A nanobody against heme oxygenase, substitution by substitution

We start with a nanobody of 113 residues, modelled against a heme oxygenase from Alcaligenaceae.

Target: MENFLNPPDTLRSVLRAHVWPLHQQLDQSPTLQALTQPDLDAPTYARALSNFHIAYQHIEPGLIALEQSIEQPVLPAYQPRLPHIRKEYVMFNNSDSDLAEPGAALPPMPAFLCPLSAYLGGRYVLEGASQGTPYVIRALRNHHPAWPLHPEGYWQTLLTQVPAWRQLCHLLDTPQHDRPVTLSELKHGATWVFESFIASLTPSTRH

Starting nanobody: QVQLQESGGGLVQAGGSLRLSCAASGNISRKDSMGWYRQAPGKEREFVAAINSNGITGYADSVKGRFTISRDNAKNTVYLQMNSLKPEDTAVYYCASIQSQYWGQGTQVTVSS

The structures are computed, and every gain or loss of binding is a prediction drawn from them, with nothing measured. Numbering runs sequentially along each chain, without an antibody scheme.

The nanobody sits mainly across two stretches of the target. At the first, its Ser33 and Asn52 hydrogen-bond to the backbone of target Met91 and Val90, respectively. The second, a loop from target His144 to Glu152, meets Ile98 and Gln101 of CDR3 and framework residues including Tyr37, Phe47 and Trp103. Each trial alters the running best, initially this design.

Trial 1. We begin with Ile56Val and Gln101Ile. Ile56, in CDR2, rests against target Val90, while Gln101 lies along target His144, Ala146 and Trp147. The pair is predicted to diminish binding sharply and is dropped. The variant cannot be placed reliably, so we can only guess whether the shorter side chain at 56 or the loss of polarity at 101 is responsible.

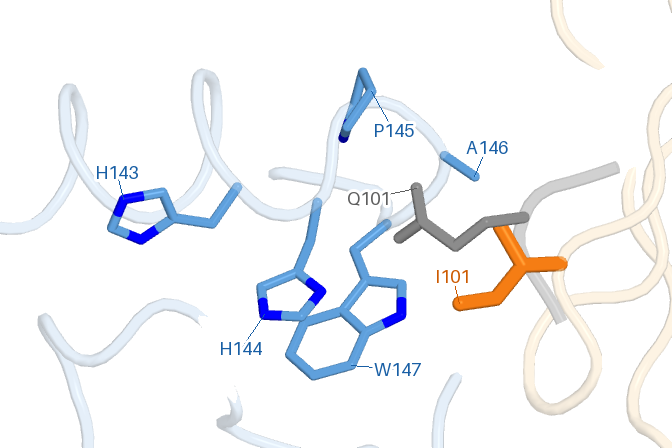
Gln101Ile beside target His144, Ala146 and Trp147, with the old side chain gray, the new one orange and the target's residues blue. Throughout, dashed lines are the polar contacts of just the one model drawn; some don't hold up in repeat predictions, and the text doesn't count them.

Trial 2. Next come Ser53Thr and Gly58Phe, both in CDR2. Ser53 has no consistent target contact, and Gly58 only grazes target Met91 and His150. Together they are predicted to boost binding, giving a new running best. Thr53 hydrogen-bonds to target Asn94, and Phe58 spreads over target Lys87, Val90, Met91 and His150. The ring plausibly fills space that glycine leaves empty, though either substitution could supply the gain.

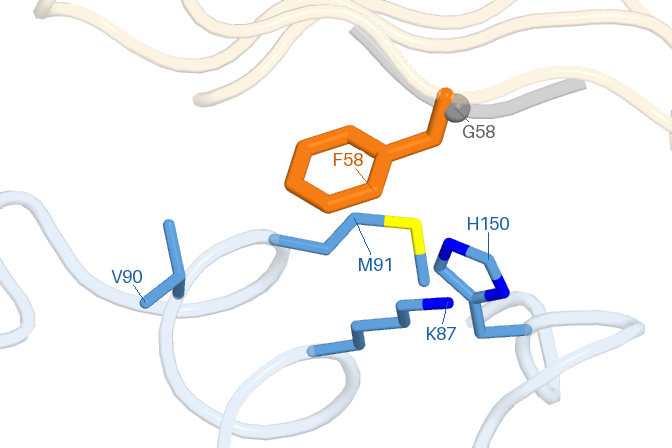
Gly58Phe with target Lys87, Val90, Met91 and His150.

Trial 3. Ser33Phe, in CDR1, and Asn52Val, in CDR2, replace the residues that hydrogen-bond to the backbone of target Met91 and Val90. Predicted binding diminishes steeply, and the running best stands. No dependable pose emerges. Neither new side chain can form such a bond, which may leave the target's backbone without partners.

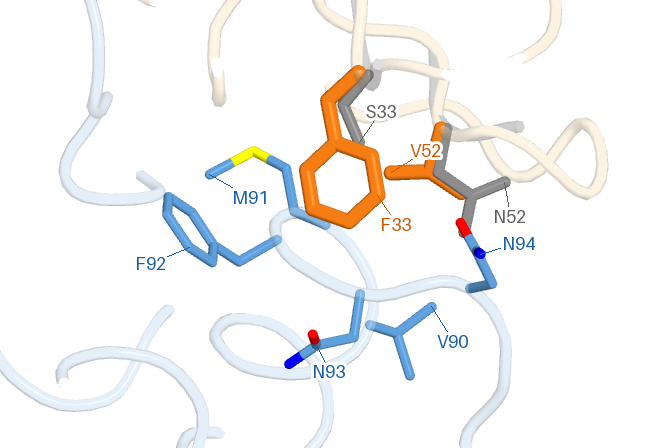
Ser33Phe and Asn52Val, laid onto the earlier design's pose, near target Val90, Met91 and Phe92.

Trial 4. Now take Gln101Lys alone. In the running best, the glutamine hydrogen-bonds to target His144 and the backbone of Ala146, and touches Trp147. This substitution is predicted to boost binding and is carried forward. Lysine gives up target Ala146, keeps His144 and Trp147, and adds a hydrogen bond to the Leu40 backbone. Its flexible chain probably lets it lie against the rings while its amine reaches that carbonyl.

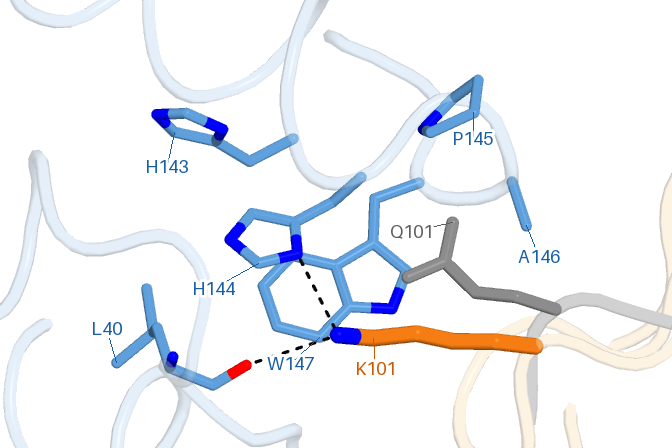
Gln101Lys with target Leu40, His144, Ala146 and Trp147.

Trial 5. Here we combine Phe58Tyr and Lys101Asp. Phe58 now covers target Met91, Pro148, His150 and Pro151, while Lys101 links target Leu40, His144 and Trp147. The combination is predicted to diminish binding greatly and is set aside. Tyr58 shifts away from the prolines and hydrogen-bonds to the backbone of target Lys87. Asp101 keeps target His144 but loses Leu40 and Trp147. Aspartate's short reach and reversed charge are plausible causes, though tyrosine may contribute.

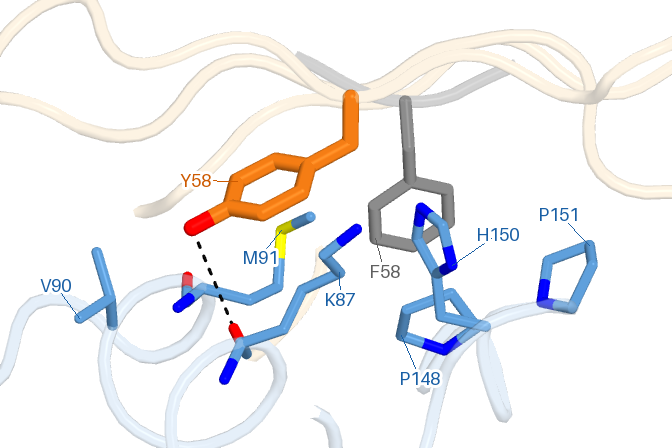
Phe58Tyr with target Lys87, Met91, Pro148, His150 and Pro151.

Trial 6. Phe58Asp and Lys101Arg revisit the ring over target Met91 and Pro148 and the lysine reaching target Leu40. We see a large drop in predicted binding, so neither is kept. Asp58 contacts only target His150, and Arg101 retains just a hydrogen bond to target His144. Both sites lose nonpolar contact, which probably matters, but this pair cannot apportion the cost.

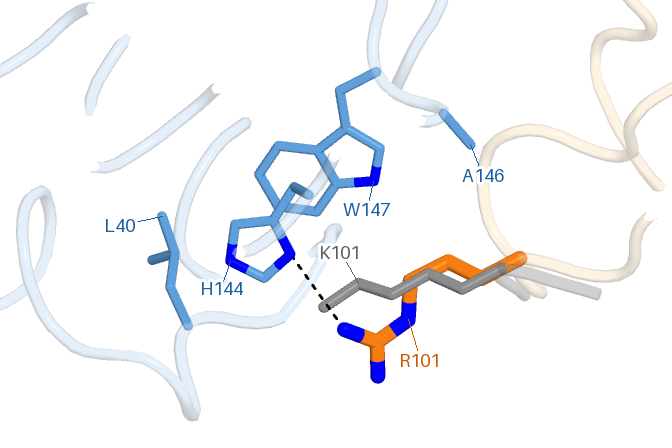
Lys101Arg with target Leu40, His144, Ala146 and Trp147.

Trial 7. Ser33Thr adds a methyl group to a serine that nestles against target Met91 and hydrogen-bonds to its backbone. Binding is predicted to diminish, and serine stays. Threonine keeps that bond and adds one to target Asn93, while the nanobody's Glu44 gains a salt bridge to target Arg141. However, nanobody positions 33, 50 and 52 all lose their close fit with the methionine. The methyl seems to disturb a snug site, outweighing the new polar contacts.

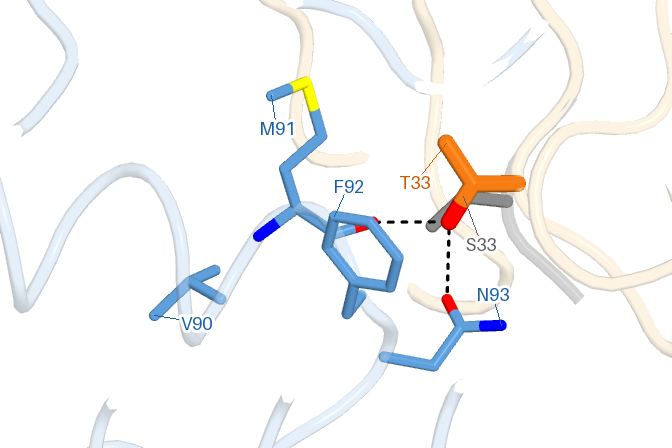
Ser33Thr with target Val90, Met91, Phe92 and Asn93.

Trial 8. We turn to Asp32Leu and Ile98Phe. Asp32, in CDR1, makes no lasting target contact. Ile98 sits among target Phe92, Trp147 and Pro148, its backbone hydrogen-bonded to the tryptophan. These substitutions are predicted to diminish binding heavily and are discarded. The variant's placement is uncertain. A phenyl ring may be too bulky at 98, although losing the aspartate could also unsettle CDR1.

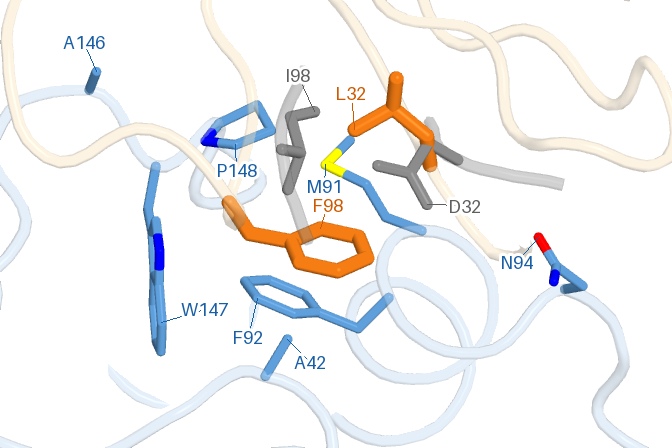
Ile98Phe and Asp32Leu with target Met91, Phe92, Trp147 and Pro148.

Trial 9. Lys101Arg returns on its own, replacing the lysine that hydrogen-bonds to target Leu40 and His144 and leans on Trp147. The predicted result is greatly diminished binding, so lysine remains. Arginine makes both hydrogen bonds but loses target Trp147, and the nanobody's Ala50 loses target Met91. Positive charge is apparently not enough, and the broad guanidinium group may fit less well than lysine's compact tip.

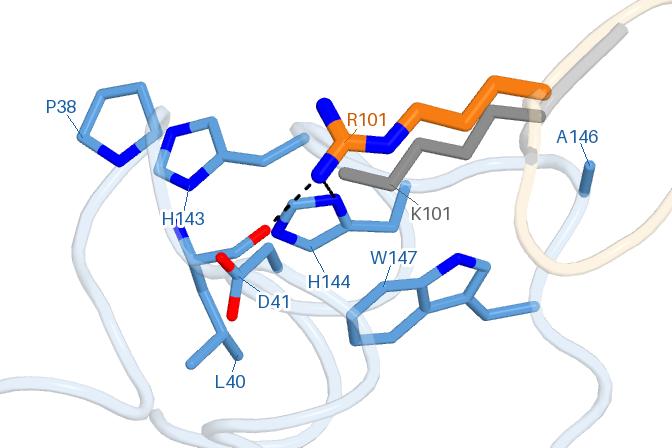
Lys101Arg beside target Leu40, Asp41, His144 and Trp147.

Trial 10. Ser33Thr now comes with Gln99Leu. Ser33 holds target Met91, while Gln99, in CDR3, touches target Ala42 and also hydrogen-bonds to the Met91 backbone. The pair is predicted to diminish binding severely and goes no further. No convincing pose is found. Threonine alone costs less, so leucine probably adds to the damage, perhaps through its shape or its lack of a polar tip.

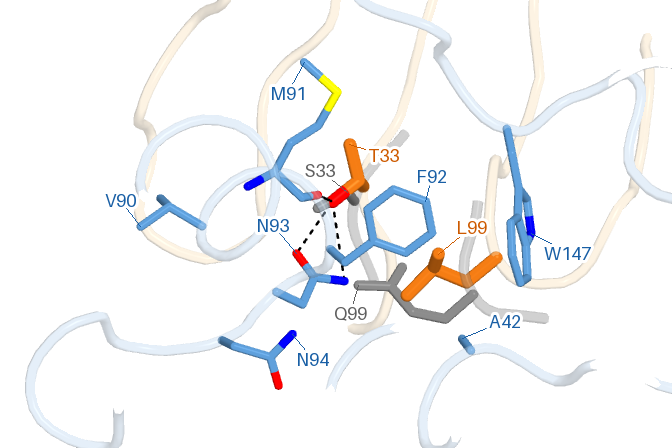
Gln99Leu and Ser33Thr with target Ala42, Met91 and Phe92.

Trial 11. Ala96Arg changes a residue at the base of CDR3 that only brushes target Ala146. Predicted binding diminishes drastically, and alanine is retained. The nanobody no longer takes a well-defined position. A long, charged side chain probably finds no room here, so light contact need not mean free space.

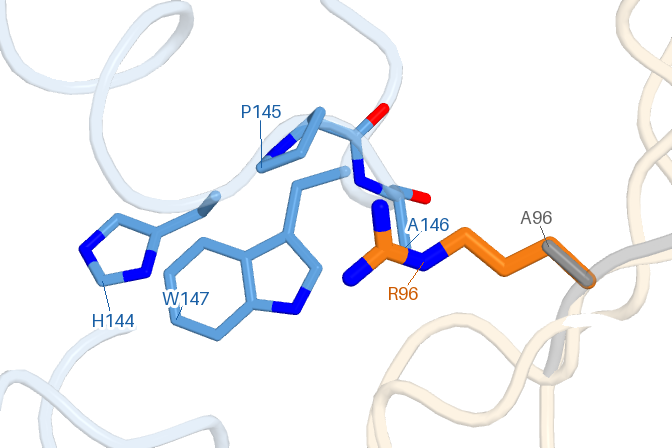
Ala96Arg, laid onto the earlier design's pose, near target His144, Pro145, Ala146 and Trp147.

Trial 12. Ile98Val and Gln99Val shorten neighbouring residues, the first lying against target Phe92, Trp147 and Pro148, the second against target Ala42 and the Met91 backbone. Binding is predicted to stay about the same, and the running best is unchanged. Val98 loses its close fit with target Trp147 but keeps the backbone bond to it, along with Phe92 and Pro148. Val99 still touches target Ala42, and the nanobody's Ala50 gains target Pro148. Compact nonpolar residues seem adequate together, and the glutamine's hydrogen bond looks dispensable here.

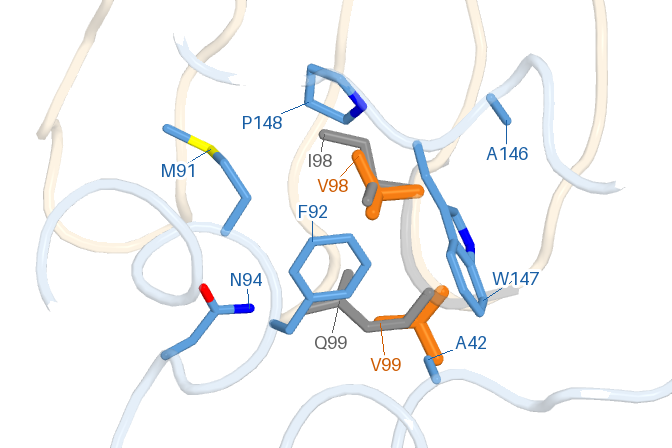
Ile98Val and Gln99Val with target Ala42, Phe92, Trp147 and Pro148.

Trial 13. Consider Ser97Arg with Ile98Gln. Ser97 just skims target Ala146, and Ile98 occupies the nonpolar patch at target Phe92, Trp147 and Pro148. They are predicted to diminish binding by a wide margin and are left behind. With no reliable pose, we can only suspect crowding by arginine, a polar amide in greasy surroundings, or both.

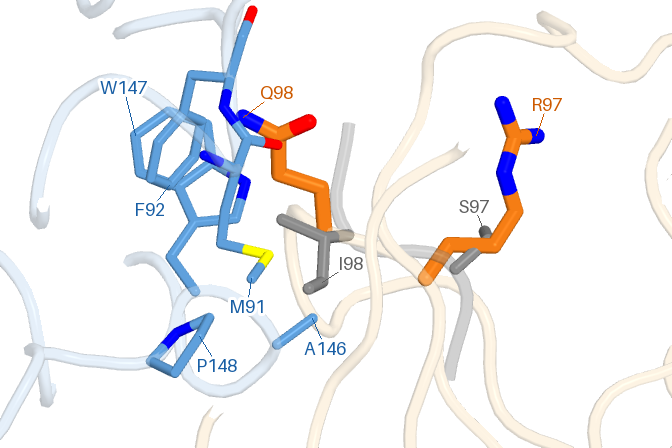
Ile98Gln and Ser97Arg, laid onto the earlier design's pose, near target Phe92, Ala146, Trp147 and Pro148.

Trial 14. Ile51Phe alters a CDR2 residue in marginal contact with target Met91, while Ile98Gly removes the side chain facing target Phe92, Trp147 and Pro148. A steep fall in binding is predicted, so both isoleucines stay. The pose is unresolved. Glycine may leave a hollow and loosen CDR3, while phenylalanine could strain the nanobody's own fold.

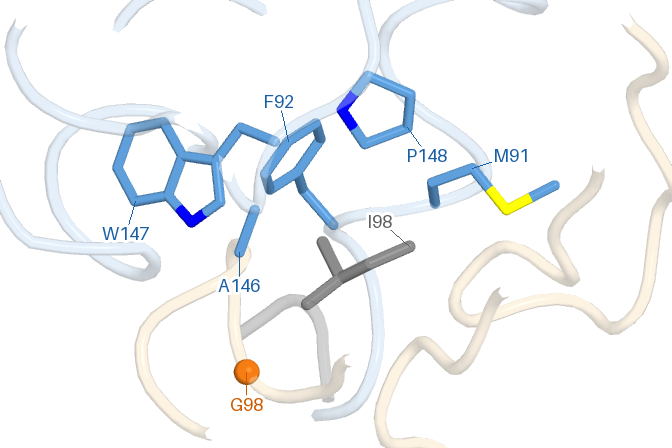
Ile98Gly, laid onto the earlier design's pose, near target Phe92, Trp147 and Pro148.

Trial 15. Next are Ser33Leu and Ile56Met, at the serine bonded to target Met91 and the isoleucine beside target Val90. This variant is predicted to diminish binding strongly and is not adopted. It has no trustworthy placement. Leucine's bulk and missing hydroxyl fit the picture of a tight polar site at 33, but methionine's share is unknown.

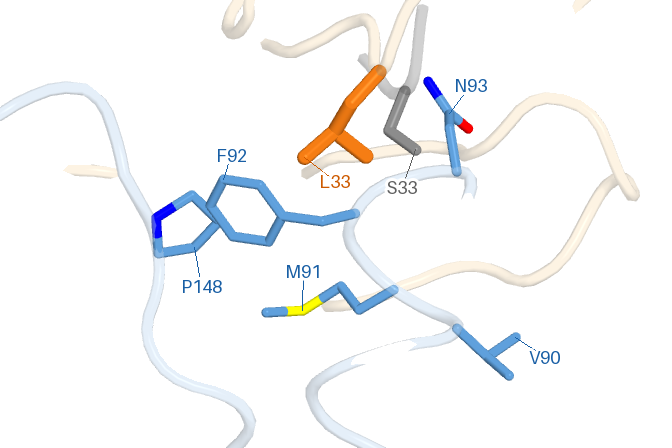
Ser33Leu with target Val90, Met91 and Phe92.

Trial 16. Phe58Tyr reappears with Gln99Met. The phenylalanine spans target Met91, Pro148, His150 and Pro151, and the glutamine meets target Ala42 and the Met91 backbone. Predicted binding diminishes greatly, leaving the running best in place. Tyr58 loses target Pro151 but hydrogen-bonds to the Pro148 backbone, while Met99 exchanges its hydrogen bond for contact with target Phe92. These modest changes do not explain so large a loss.

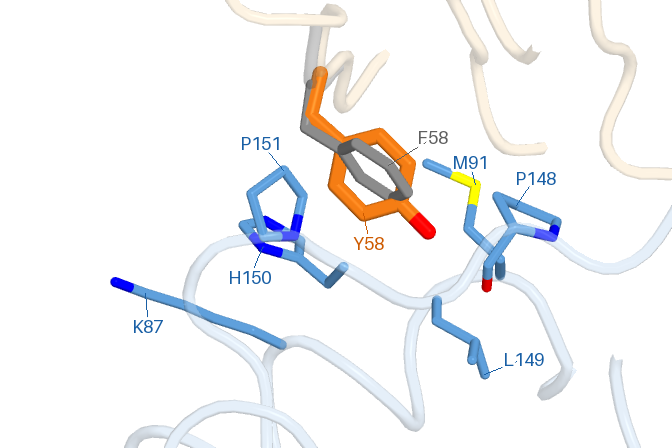
Phe58Tyr with target Met91, Pro148, His150 and Pro151.

Trial 17. Asn52Leu and Ile56Leu both change neighbours of target Val90. Asn52 bonds to its backbone and touches target Met91, while Ile56 rests against the valine. The two are predicted to diminish binding sharply and are dropped. No clear pose results. Leucine resembles asparagine in size but lacks its amide, so the missing hydrogen bond is a likely cause, though the reshaping at 56 may also count.

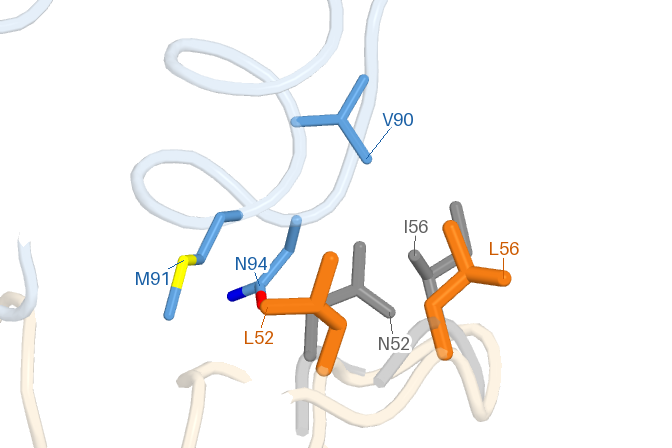
Asn52Leu and Ile56Leu with target Val90, Met91 and Asn94.

Trial 18. Tyr59Ala trims a CDR2 residue that only grazes target Pro151, and Ser100Thr alters a CDR3 residue with no regular target contact. The pair is predicted to boost binding and becomes the running best. Neither position gains a contact. Instead, the nanobody's Lys31 and Asn54 form hydrogen bonds with target Asn94, and Phe58 regains target Val90. The effect looks indirect, perhaps a resettling of the loops, and neither substitution can be singled out.

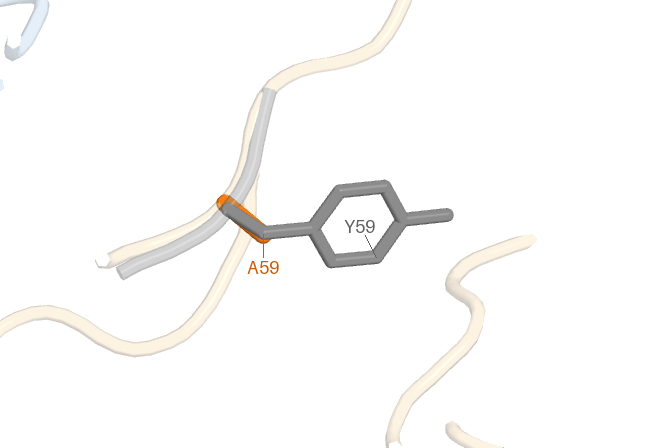
Tyr59Ala, with no target residue close enough to be drawn.

The best design overall carries Ser53Thr, Gly58Phe, Tyr59Ala, Ser100Thr and Gln101Lys. Its interface is modelled with confidence, and its predicted binding is far stronger than that of the starting design.

Final nanobody: QVQLQESGGGLVQAGGSLRLSCAASGNISRKDSMGWYRQAPGKEREFVAAINTNGITFAADSVKGRFTISRDNAKNTVYLQMNSLKPEDTAVYYCASIQTKYWGQGTQVTVSS

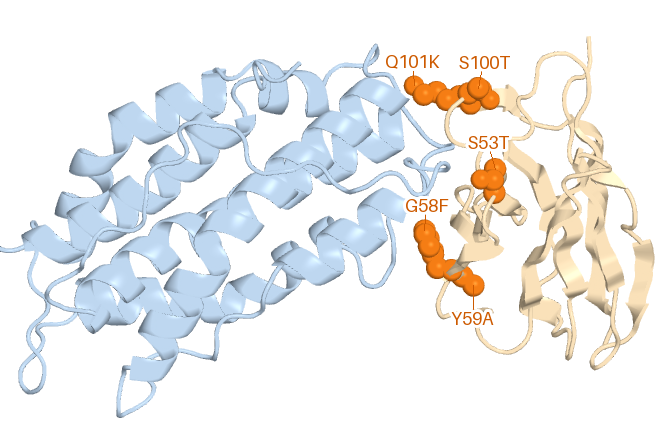
The whole final complex, with the target pale blue, the nanobody pale orange and the side chains that differ from the start as orange spheres.

So what does this target want? The predictions favor nonpolar cover over its Val90, Met91, Phe92, Trp147 and Pro148, combined with hydrogen bonds to its backbone. On the nanobody, that means phenylalanine at 58 to bridge the two stretches, isoleucine at 56, and a branched aliphatic residue at 98. Glutamine suits 99, though valines at 98 and 99 together do about as well. Small, polar Ser33 and Asn52 supply backbone bonds, and lysine at 101 reaches the target's Leu40 while staying against its Trp147. The framework's Tyr37, Phe47 and Trp103, never varied here, cover the target's Pro145, Ala146 and Pro148.

The clearest things to avoid, each tested alone, are arginine at 96 or 101 and even the small step to threonine at 33. The predictions also disfavor tyrosine or aspartate at 58, nonpolar residues at 52, leucine or methionine at 99, and phenylalanine, glutamine or glycine at 98, although these appear only alongside other substitutions. Overall, they favor a close fit around the target's Met91 and Trp147 over extra polar contacts gained at its expense.